Substitutions in a minibinder against holo-[acyl-carrier-protein] synthase

The target was bacterial holo-[acyl-carrier-protein] synthase: MGIRGLGLDICSISRIQRILDGPRAEPFLNRVYTEAERALCGRRSDAASAYAARFAAKEALVKALGAPPGIRWKDMEVRRQGGAPYFALSGVALEVMEARGLEAFLALTHDADVAAATVVLQSKGD

The starting minibinder was: MKIDASLWGFLPPDFNLVSLTAEPAGDDKVIFRVILQNEKEEATQRIIVKGKELTIEKLSIKPRQ

Predicted complex (target, then binder):
């Protein structure tokens, strides 16, 4: 087994909030987030923070993989089941991870206007 | 912002992730802590984000007890 990649990204919460308050909110959300993510984030009083952290998480994963072509935003659904966040991957993102024999670990949080995420890629081993 | 995966390129390949955490630290600051281990050693690193600035602390490697 072993470490194979690291990605980090930062997203401004106020930038996301401005999009959500503007006329392009719906096309933005439809492009970037799955219906499950929208259901989870949209209920929160801090919706912009939740969206921004997930935006940063997806960017961090792409960076950790070295930005291979064809990965779509919705291929990288961020979930949380009472504990640490994790990815439910599909499409090209899943194909790349499987082809390279990788698993991903995700940490994300926010403070004030900063949402940040780190992704670590580890070999599943043989 | 990008972090080059080669920052860990000097680690032997037998290290595995033990812990990856993120905590808010106030003043637009977030701290990530990474803990890796192999049979003999533990490697730790803090990655500090403040605003748009990134500080990556030196990887600390110590024997496991």
């Amino acid at each position: 087994m072993g470490i194979r990649g690291l990605g980090l990204d930062i997203c401004s919460i106020s930038r996301i909030q401005r999009i959500l308050d503007g006329p392009r909110a719906e096309p933005f959300l439809n492009r970037v987030y799955t219906e499950a993510e929208r259901a989870l984030c949209g209920r929160r009083s801090d919706a912009a923070s939740a969206y921004a952290a997930r935006f940063a998480a997806k960017e961090a994963l792409v960076k950790a993989l070295g930005a291979p072509p064809g990965i779509r935003w919705k291929d990288m659904e961020v979930r949380r089941q009472g504990g640490a966040p994790y990815f439910a991957l599909s499409g090209v993102a899943l194909e790349v991870m499987e082809a390279r024999g990788l698993e991903a670990f995700l940490a994300l949080t926010h403070d004030a206007d900063v949402a940040a995420a780190t992704v670590v890629l580890q070999s599943k081993g043989d | 912002m990008k972090i080059d995966a080669s920052l860990w390129g000097f680690l032997p390949p037998d290290f595995n992730l033990v812990s990856l955490t993120a905590e808010p630290a106030g003043d637009d600051k977030v701290i990530f802590r990474v803990i890796l281990q192999n049979e003999k050693e533990e490697a730790t690193q803090r990655i500090i984000v403040k605003g748009k600035e990134l500080t990556i602390e030196k990887l600390s490697i110590k024997p496991r007890q």

All structures and binding effects described here came from computation, not from measurement.

It seemed that the first design, W8F/N16S, left predicted affinity lower than that of the starting binder, which remained the parent sequence. The binder's loop residue Trp8 had rested against target Ile3, Leu6 and Val120, and its Asn16, on strand 2, against target Gln122. Both replacements were smaller and may have covered less of that surface, but the variant could not be placed reliably.

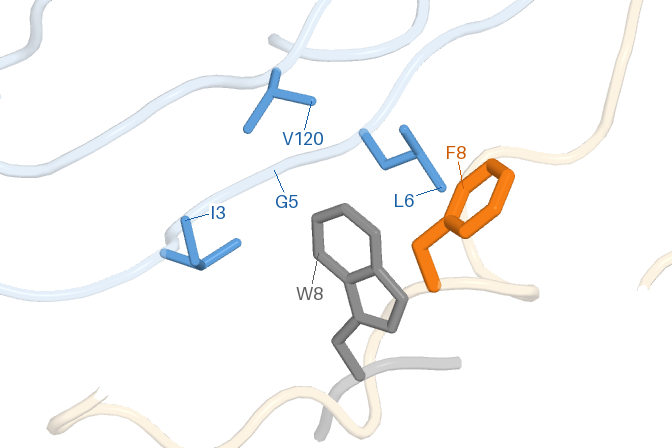
W8F laid onto the parent pose, with the old side chain gray, the new one orange and target Ile3, Gly5, Leu6 and Val120 blue. Throughout, dashed lines are the polar contacts of just the one model drawn; the text goes by what most predictions agree on, which may be fewer bonds.

Carrying I3Y/D14I, the modelled complex appeared less stable than with the parent sequence, and its geometry was uncertain. Binder Ile3, on strand 1, had packed against target Leu6 and Leu8, while the binder's loop residue Asp14 had made no consistent contact. A bulky, partly polar tyrosine may have suited those leucines poorly, or the loop may have needed its aspartate.

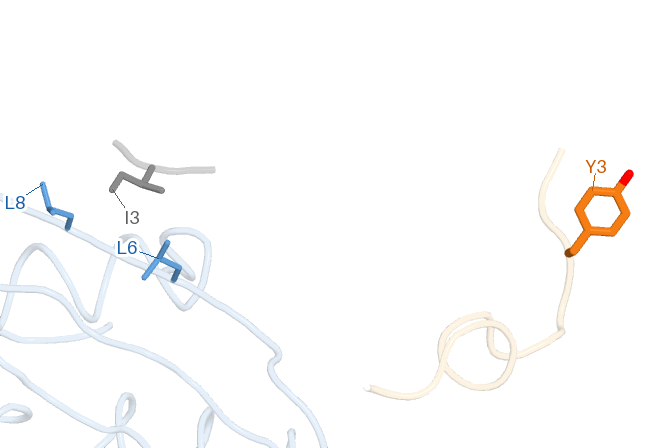
I3Y laid onto the parent pose, beside target Leu6 and Leu8.

The substitution pair L17A/V30T was predicted to underperform the parent sequence. On binder strand 2, Leu17 had covered target Phe105 and Val120, and on strand 3, Val30 had met target Thr109, His110 and Ala116. No dependable binding mode emerged, perhaps because both changes took away nonpolar surface.

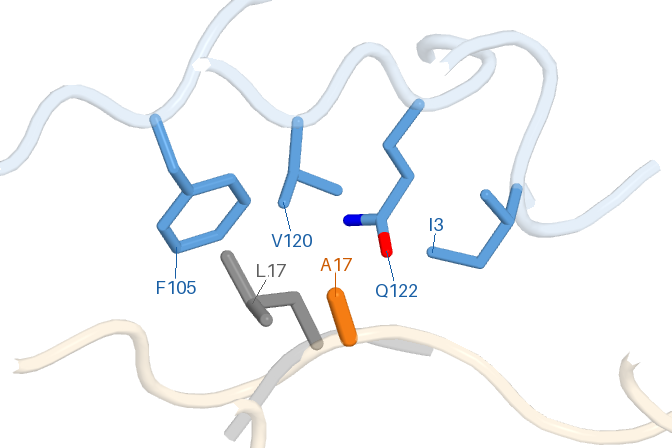
L17A with target Ile3, Phe105, Val120 and Gln122.

For W8F/P24K, the computed verdict was detrimental. This design again shrank the binder's tryptophan and also replaced its Pro24, which had lain on strand 2 against target Thr109 and Asp111. A flexible lysine could have loosened that stretch, but without a trustworthy pose or a single substitution, the cause stayed open.

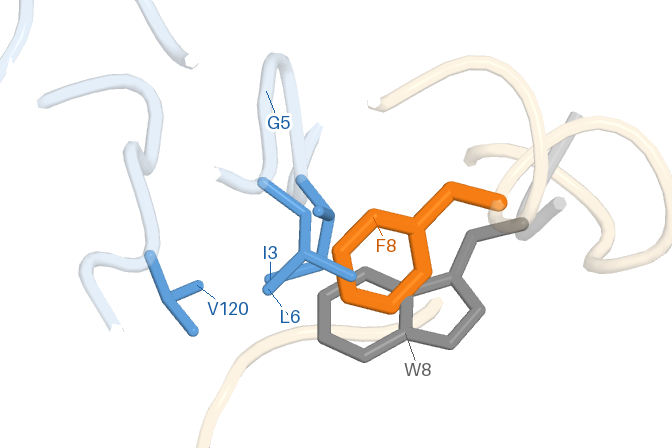
W8F among target Ile3, Gly5, Leu6 and Val120.

With I3T/F32Y, predicted binding went down, and the binder found no well-defined position. Its Phe32, on strand 3, had occupied a largely nonpolar patch formed by target Leu8, Ala107, Ala116, Ala117 and Thr118. Burying a hydroxyl there could have been costly, as could offering target Leu6 and Leu8 a threonine in place of isoleucine.

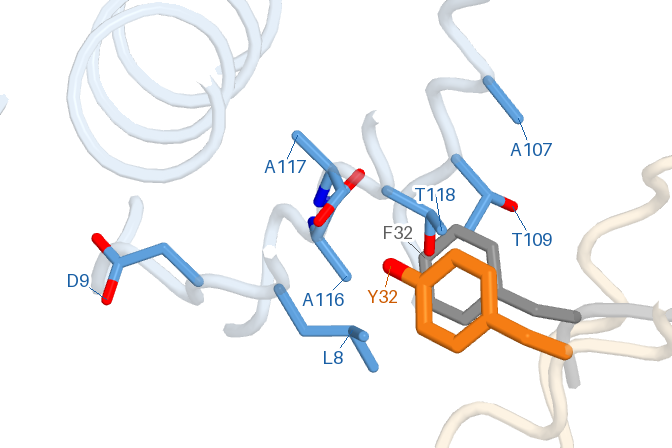
F32Y with surrounding target residues, including Leu8, Ala107, Ala116 and Thr118.

For the F15Q/V34I design, the result was a large predicted gain in binding over the parent sequence. In the binder's loop, Phe15 had only grazed target Gly2 and Ile3, whereas Gln15 formed a main-chain hydrogen bond with the backbone of target Ile3. On binder strand 3, Val34 had lacked a steady partner, but Ile34 reached target Val120, which binder Trp8 no longer touched.

The extra carbon plausibly filled a gap, and glutamine may have let the loop settle differently, though their contributions could not be separated. This design became the parent sequence.

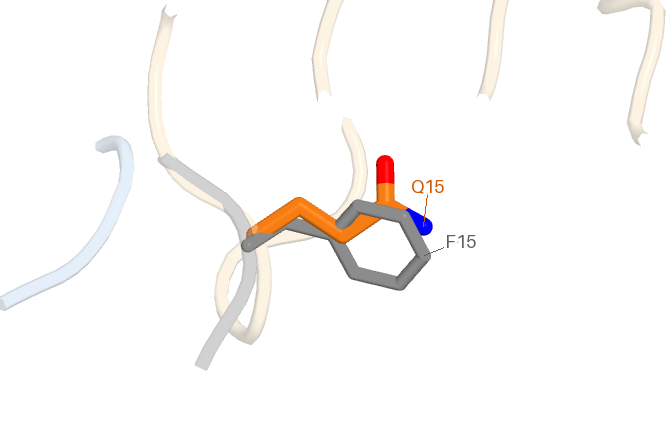
F15Q, with no target residue close enough to be drawn.

It seemed that L17E/V49Y left computed affinity far below that of the new parent sequence. Binder Leu17 had leaned on target Phe105, and binder Val49, on strand 4, on target Leu8 and Ile10. A charge at one hydrophobic contact and a large ring at the other were both plausible reasons why no convincing complex formed.

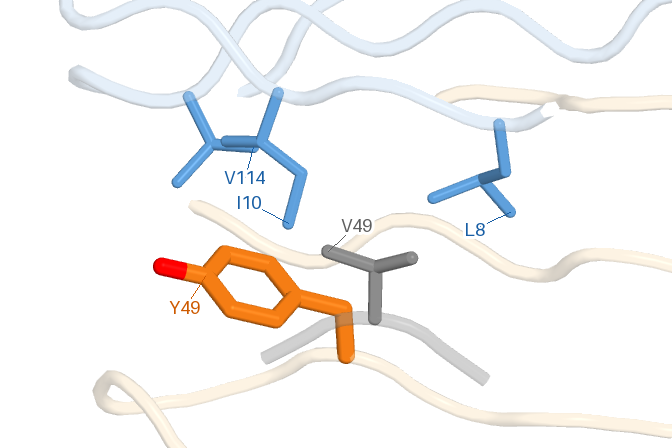
V49Y laid onto the parent pose, near target Leu8, Ile10 and Val114.

With A22R/D27S, the predicted complex looked much less stable than that of the parent sequence and had no reliable arrangement. Binder Ala22, on strand 2, had fitted against target Ala107, Leu108 and Thr109, where arginine probably lacked room. The binder's loop residue Asp27 had bonded to target Asp111 through its backbone, which serine could in principle also do, although the loop might have changed shape.

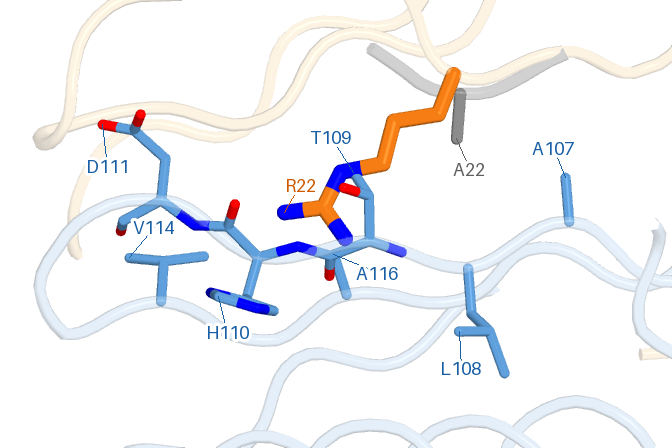
A22R laid onto the parent pose, with target residues including Ala107, Leu108 and Thr109.

The pair K2E/D28N was predicted to outperform the parent sequence, and both substitutions were carried forward. On binder strand 1, Lys2 had lain against target Lys63, which Glu2 scarcely reached. In the binder's loop, Asn28 kept the aspartate's contacts with target Asp111 through Val114 and added a hydrogen bond to the backbone of Val114. Besides that bond, relief of like-charge repulsion near target Lys63, or near target Asp111 and Asp113, may have helped.

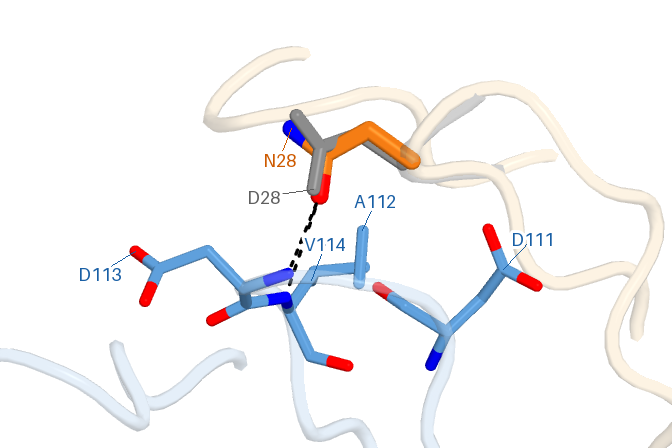
D28N beside target Asp111, Ala112, Asp113 and Val114.

The T21Y/F32H design was computed to be strongly detrimental, with no credible placement on the target. Binder Thr21, on strand 2, had merely brushed target Ala107, while binder Phe32 had still filled its broad patch. A smaller, more polar histidine was probably a poor match for that patch, though the new tyrosine could also have interfered.

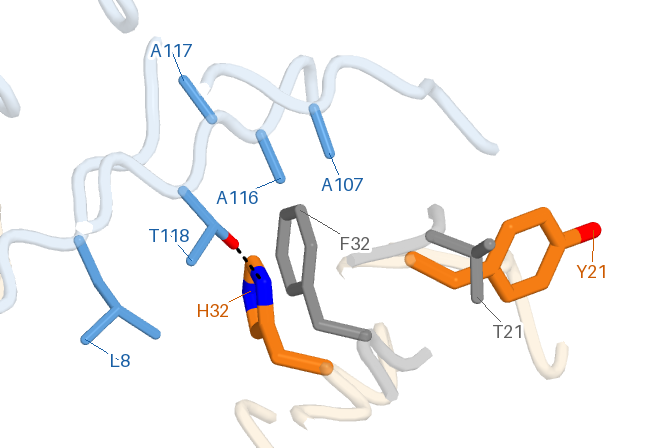
F32H and T21Y with target Leu8, Ala107, Ala116, Ala117 and Thr118.

What happened with L20Y/P24H was that predicted binding fell sharply. Binder Leu20, on strand 2, had nestled among target Phe105, Leu106, Ala107, Thr118 and Val120, and binder Pro24 had met target Thr109 and Asp111. Aromatic rings at these positions may have held the strand away from the target sheet, but the pose was too uncertain to show it.

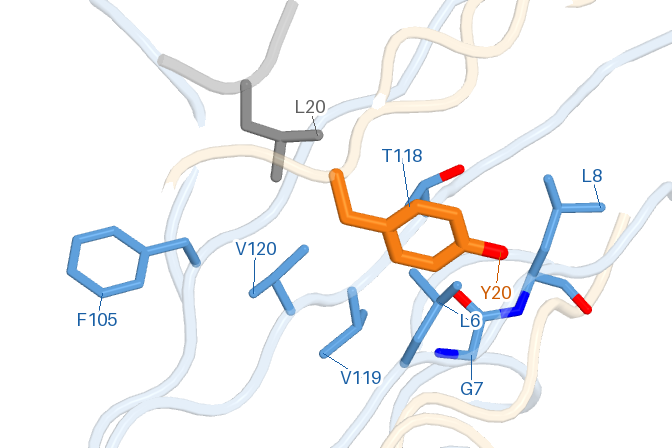
L20Y laid onto the parent pose, with target residues including Phe105, Thr118 and Val120.

For N16L/P24R, the result was a loss in modelled binding relative to the parent sequence. Binder Leu16 packed against target Met1 and Gln122, which the asparagine had touched only lightly. Binder Arg24 kept the contact with target Thr109, lost that with Asp111, and both packed against His110 and hydrogen-bonded to its backbone. These contacts did not explain the loss. Every design lacking Pro24 had fared worse, so its rigidity may have mattered, though it was never changed alone.

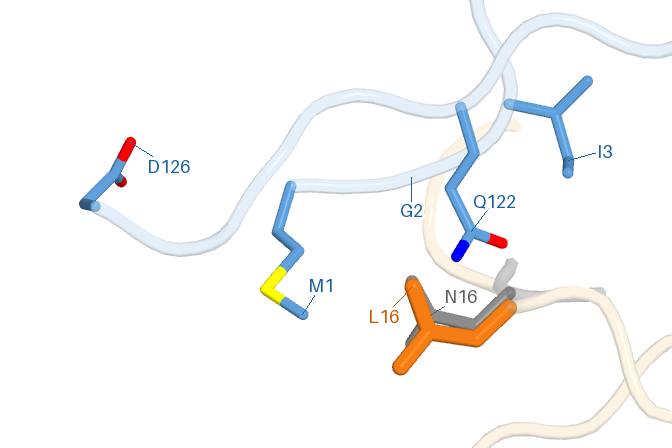
N16L with target Met1, Gly2, Ile3, Gln122 and Asp126.

It appeared that W8N/V30Y left expected affinity much lower, and the binder's position was unresolved. Its Trp8 had been covering target Leu6, and its Val30 target Thr109 and His110. Asparagine gave up a broad hydrophobic face, while tyrosine may have overfilled a space suited to valine.

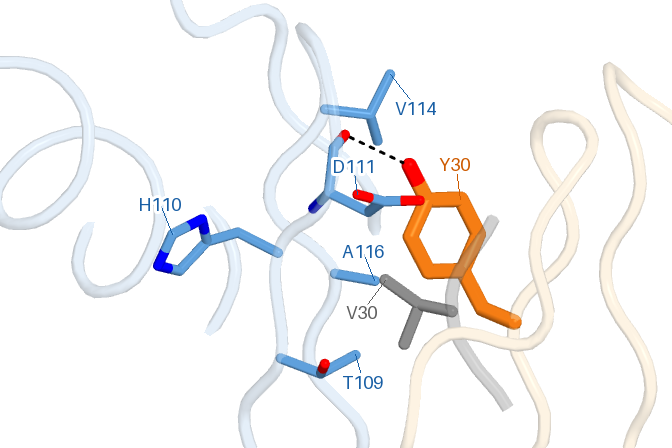
V30Y with target Thr109, His110, Asp111, Val114 and Ala116.

Carrying E2G/L54V, the modelled complex appeared more stable, and this design took over as the parent sequence. Binder Glu2 had only skimmed target Lys63, and Gly2 made similarly faint contact with target Leu6, Gly7 and Lys63. On binder strand 5, Leu54 had packed against target Leu8, whereas Val54 just brushed Leu8 and Ile10. Such light contacts did not account for the gain, though glycine may have let strand 1 lie more comfortably along the target.

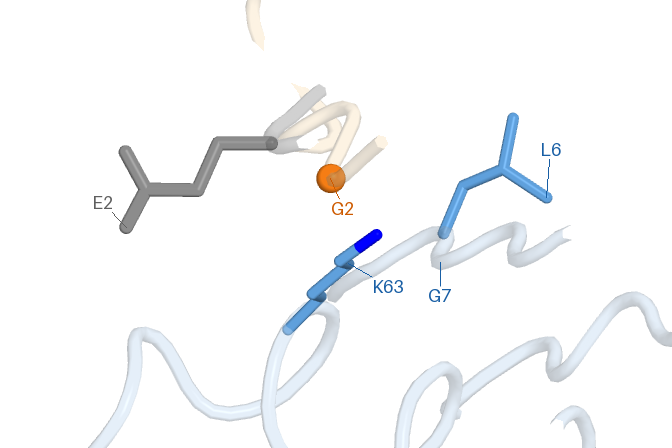
E2G, with the old binder laid onto the new pose, near target Leu6, Gly7 and Lys63.

The combination I34E/I47V was predicted to fall far short of the parent sequence and gave no dependable pose. Binder Ile34 had contacted target Val120, and binder Ile47, on strand 4, target Leu8. Burying a carboxylate against valine was probably expensive, and shortening the other isoleucine may have thinned the packing further.

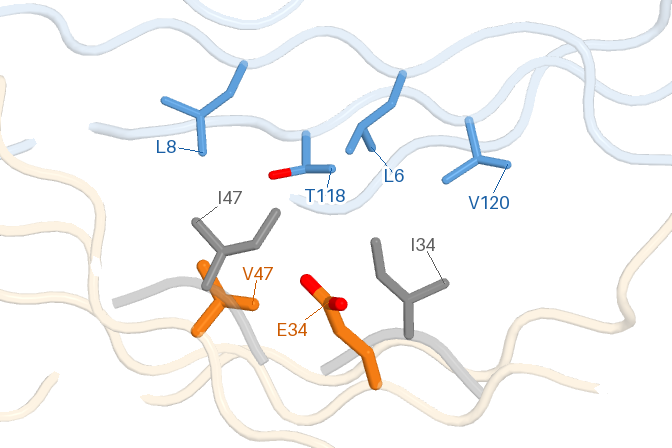
I34E and I47V laid onto the parent pose, with target Leu6, Leu8, Thr118 and Val120.

On Q15F/L17A, the computed verdict was unfavorable. Binder Phe15 only grazed target Gly2 and Ile3, as Gln15 did by this stage, and binder Ala17 retained the packing against target Phe105 and the backbone hydrogen bond to Gln122. The losses lay elsewhere: binder Leu20 left target Val120, and binder Asn28 lost its contact with target Ala112 and its bond to the Val114 backbone. This suggested a shift in how the whole binder sat.

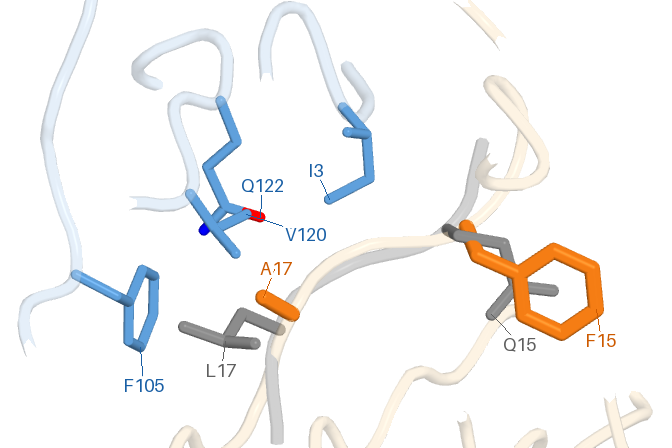
L17A and Q15F with target Ile3, Phe105, Val120 and Gln122.

With T21A/A22I, predicted binding dropped steeply, and no clear binding mode remained. Binder Thr21 had hardly touched the target, whereas binder Ala22 had sat against target Ala107, Leu108 and Thr109. As with arginine earlier, crowding at position 22 was a reasonable inference, although both designs carried a second substitution.

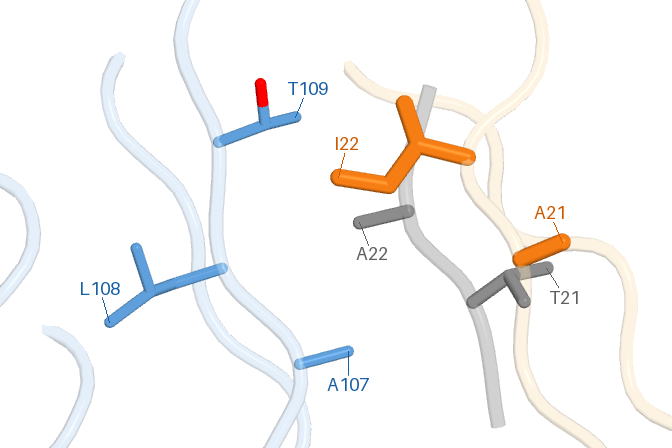
A22I and T21A laid onto the parent pose, against target Ala107, Leu108 and Thr109.

The best design overall came from the E2G/L54V step. It differed from the start by K2G/F15Q/D28N/V34I/L54V and was predicted to bind far better, in a confidently modelled pose. Its sequence was: MGIDASLWGFLPPDQNLVSLTAEPAGDNKVIFRIILQNEKEEATQRIIVKGKEVTIEKLSIKPRQ

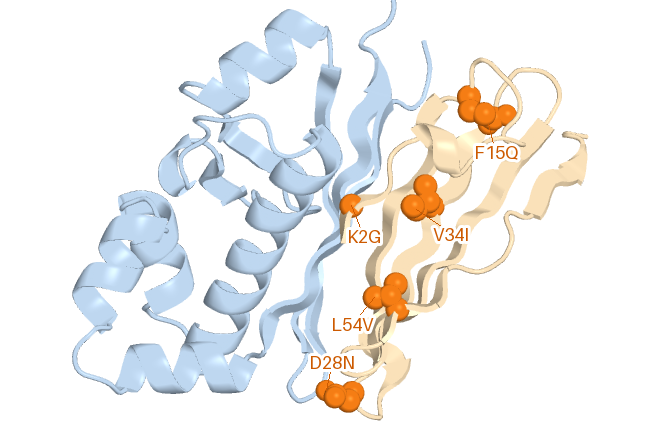
The whole final complex, with the target pale blue, the binder pale orange and the side chains that differ from the start as orange spheres.

Taken together, the predictions favored a closely fitted hydrophobic face against the target's strands. Binder Leu20 and Phe32 formed its center, an aliphatic side chain and a nonpolar ring spread over the surface around target Ala107 and Thr118. Around them, binder Leu17 covered target Phe105, binder Ile34 reached target Val120, and binder Ile47 and Val49 met target Leu8. The binder's large Trp8 covered target Ile3 and Leu6. Along target Ala107 through Asp111, the preference was for compact side chains, supplied by binder Ala22, Pro24 and Val30.

At the edges, the predictions favored hydrogen bonds involving the backbone. Binder Met1 and Ile3 paired with the main chain of target Leu8 and Leu6, on either side of the binder's Gly2. Binder residues 26 to 29 bonded to target Asp111, with a neutral asparagine at 28 also engaging the backbone of target Asp113 and Val114.

Because substitutions came in pairs, the lessons for individual positions remained inferences. Within that limit, the predictions argued against charge at binder positions 17 and 34, more polar rings at 32, extra bulk at 20, 22, 30 and 49, smaller side chains at 8 and 17, and replacing the proline at 24.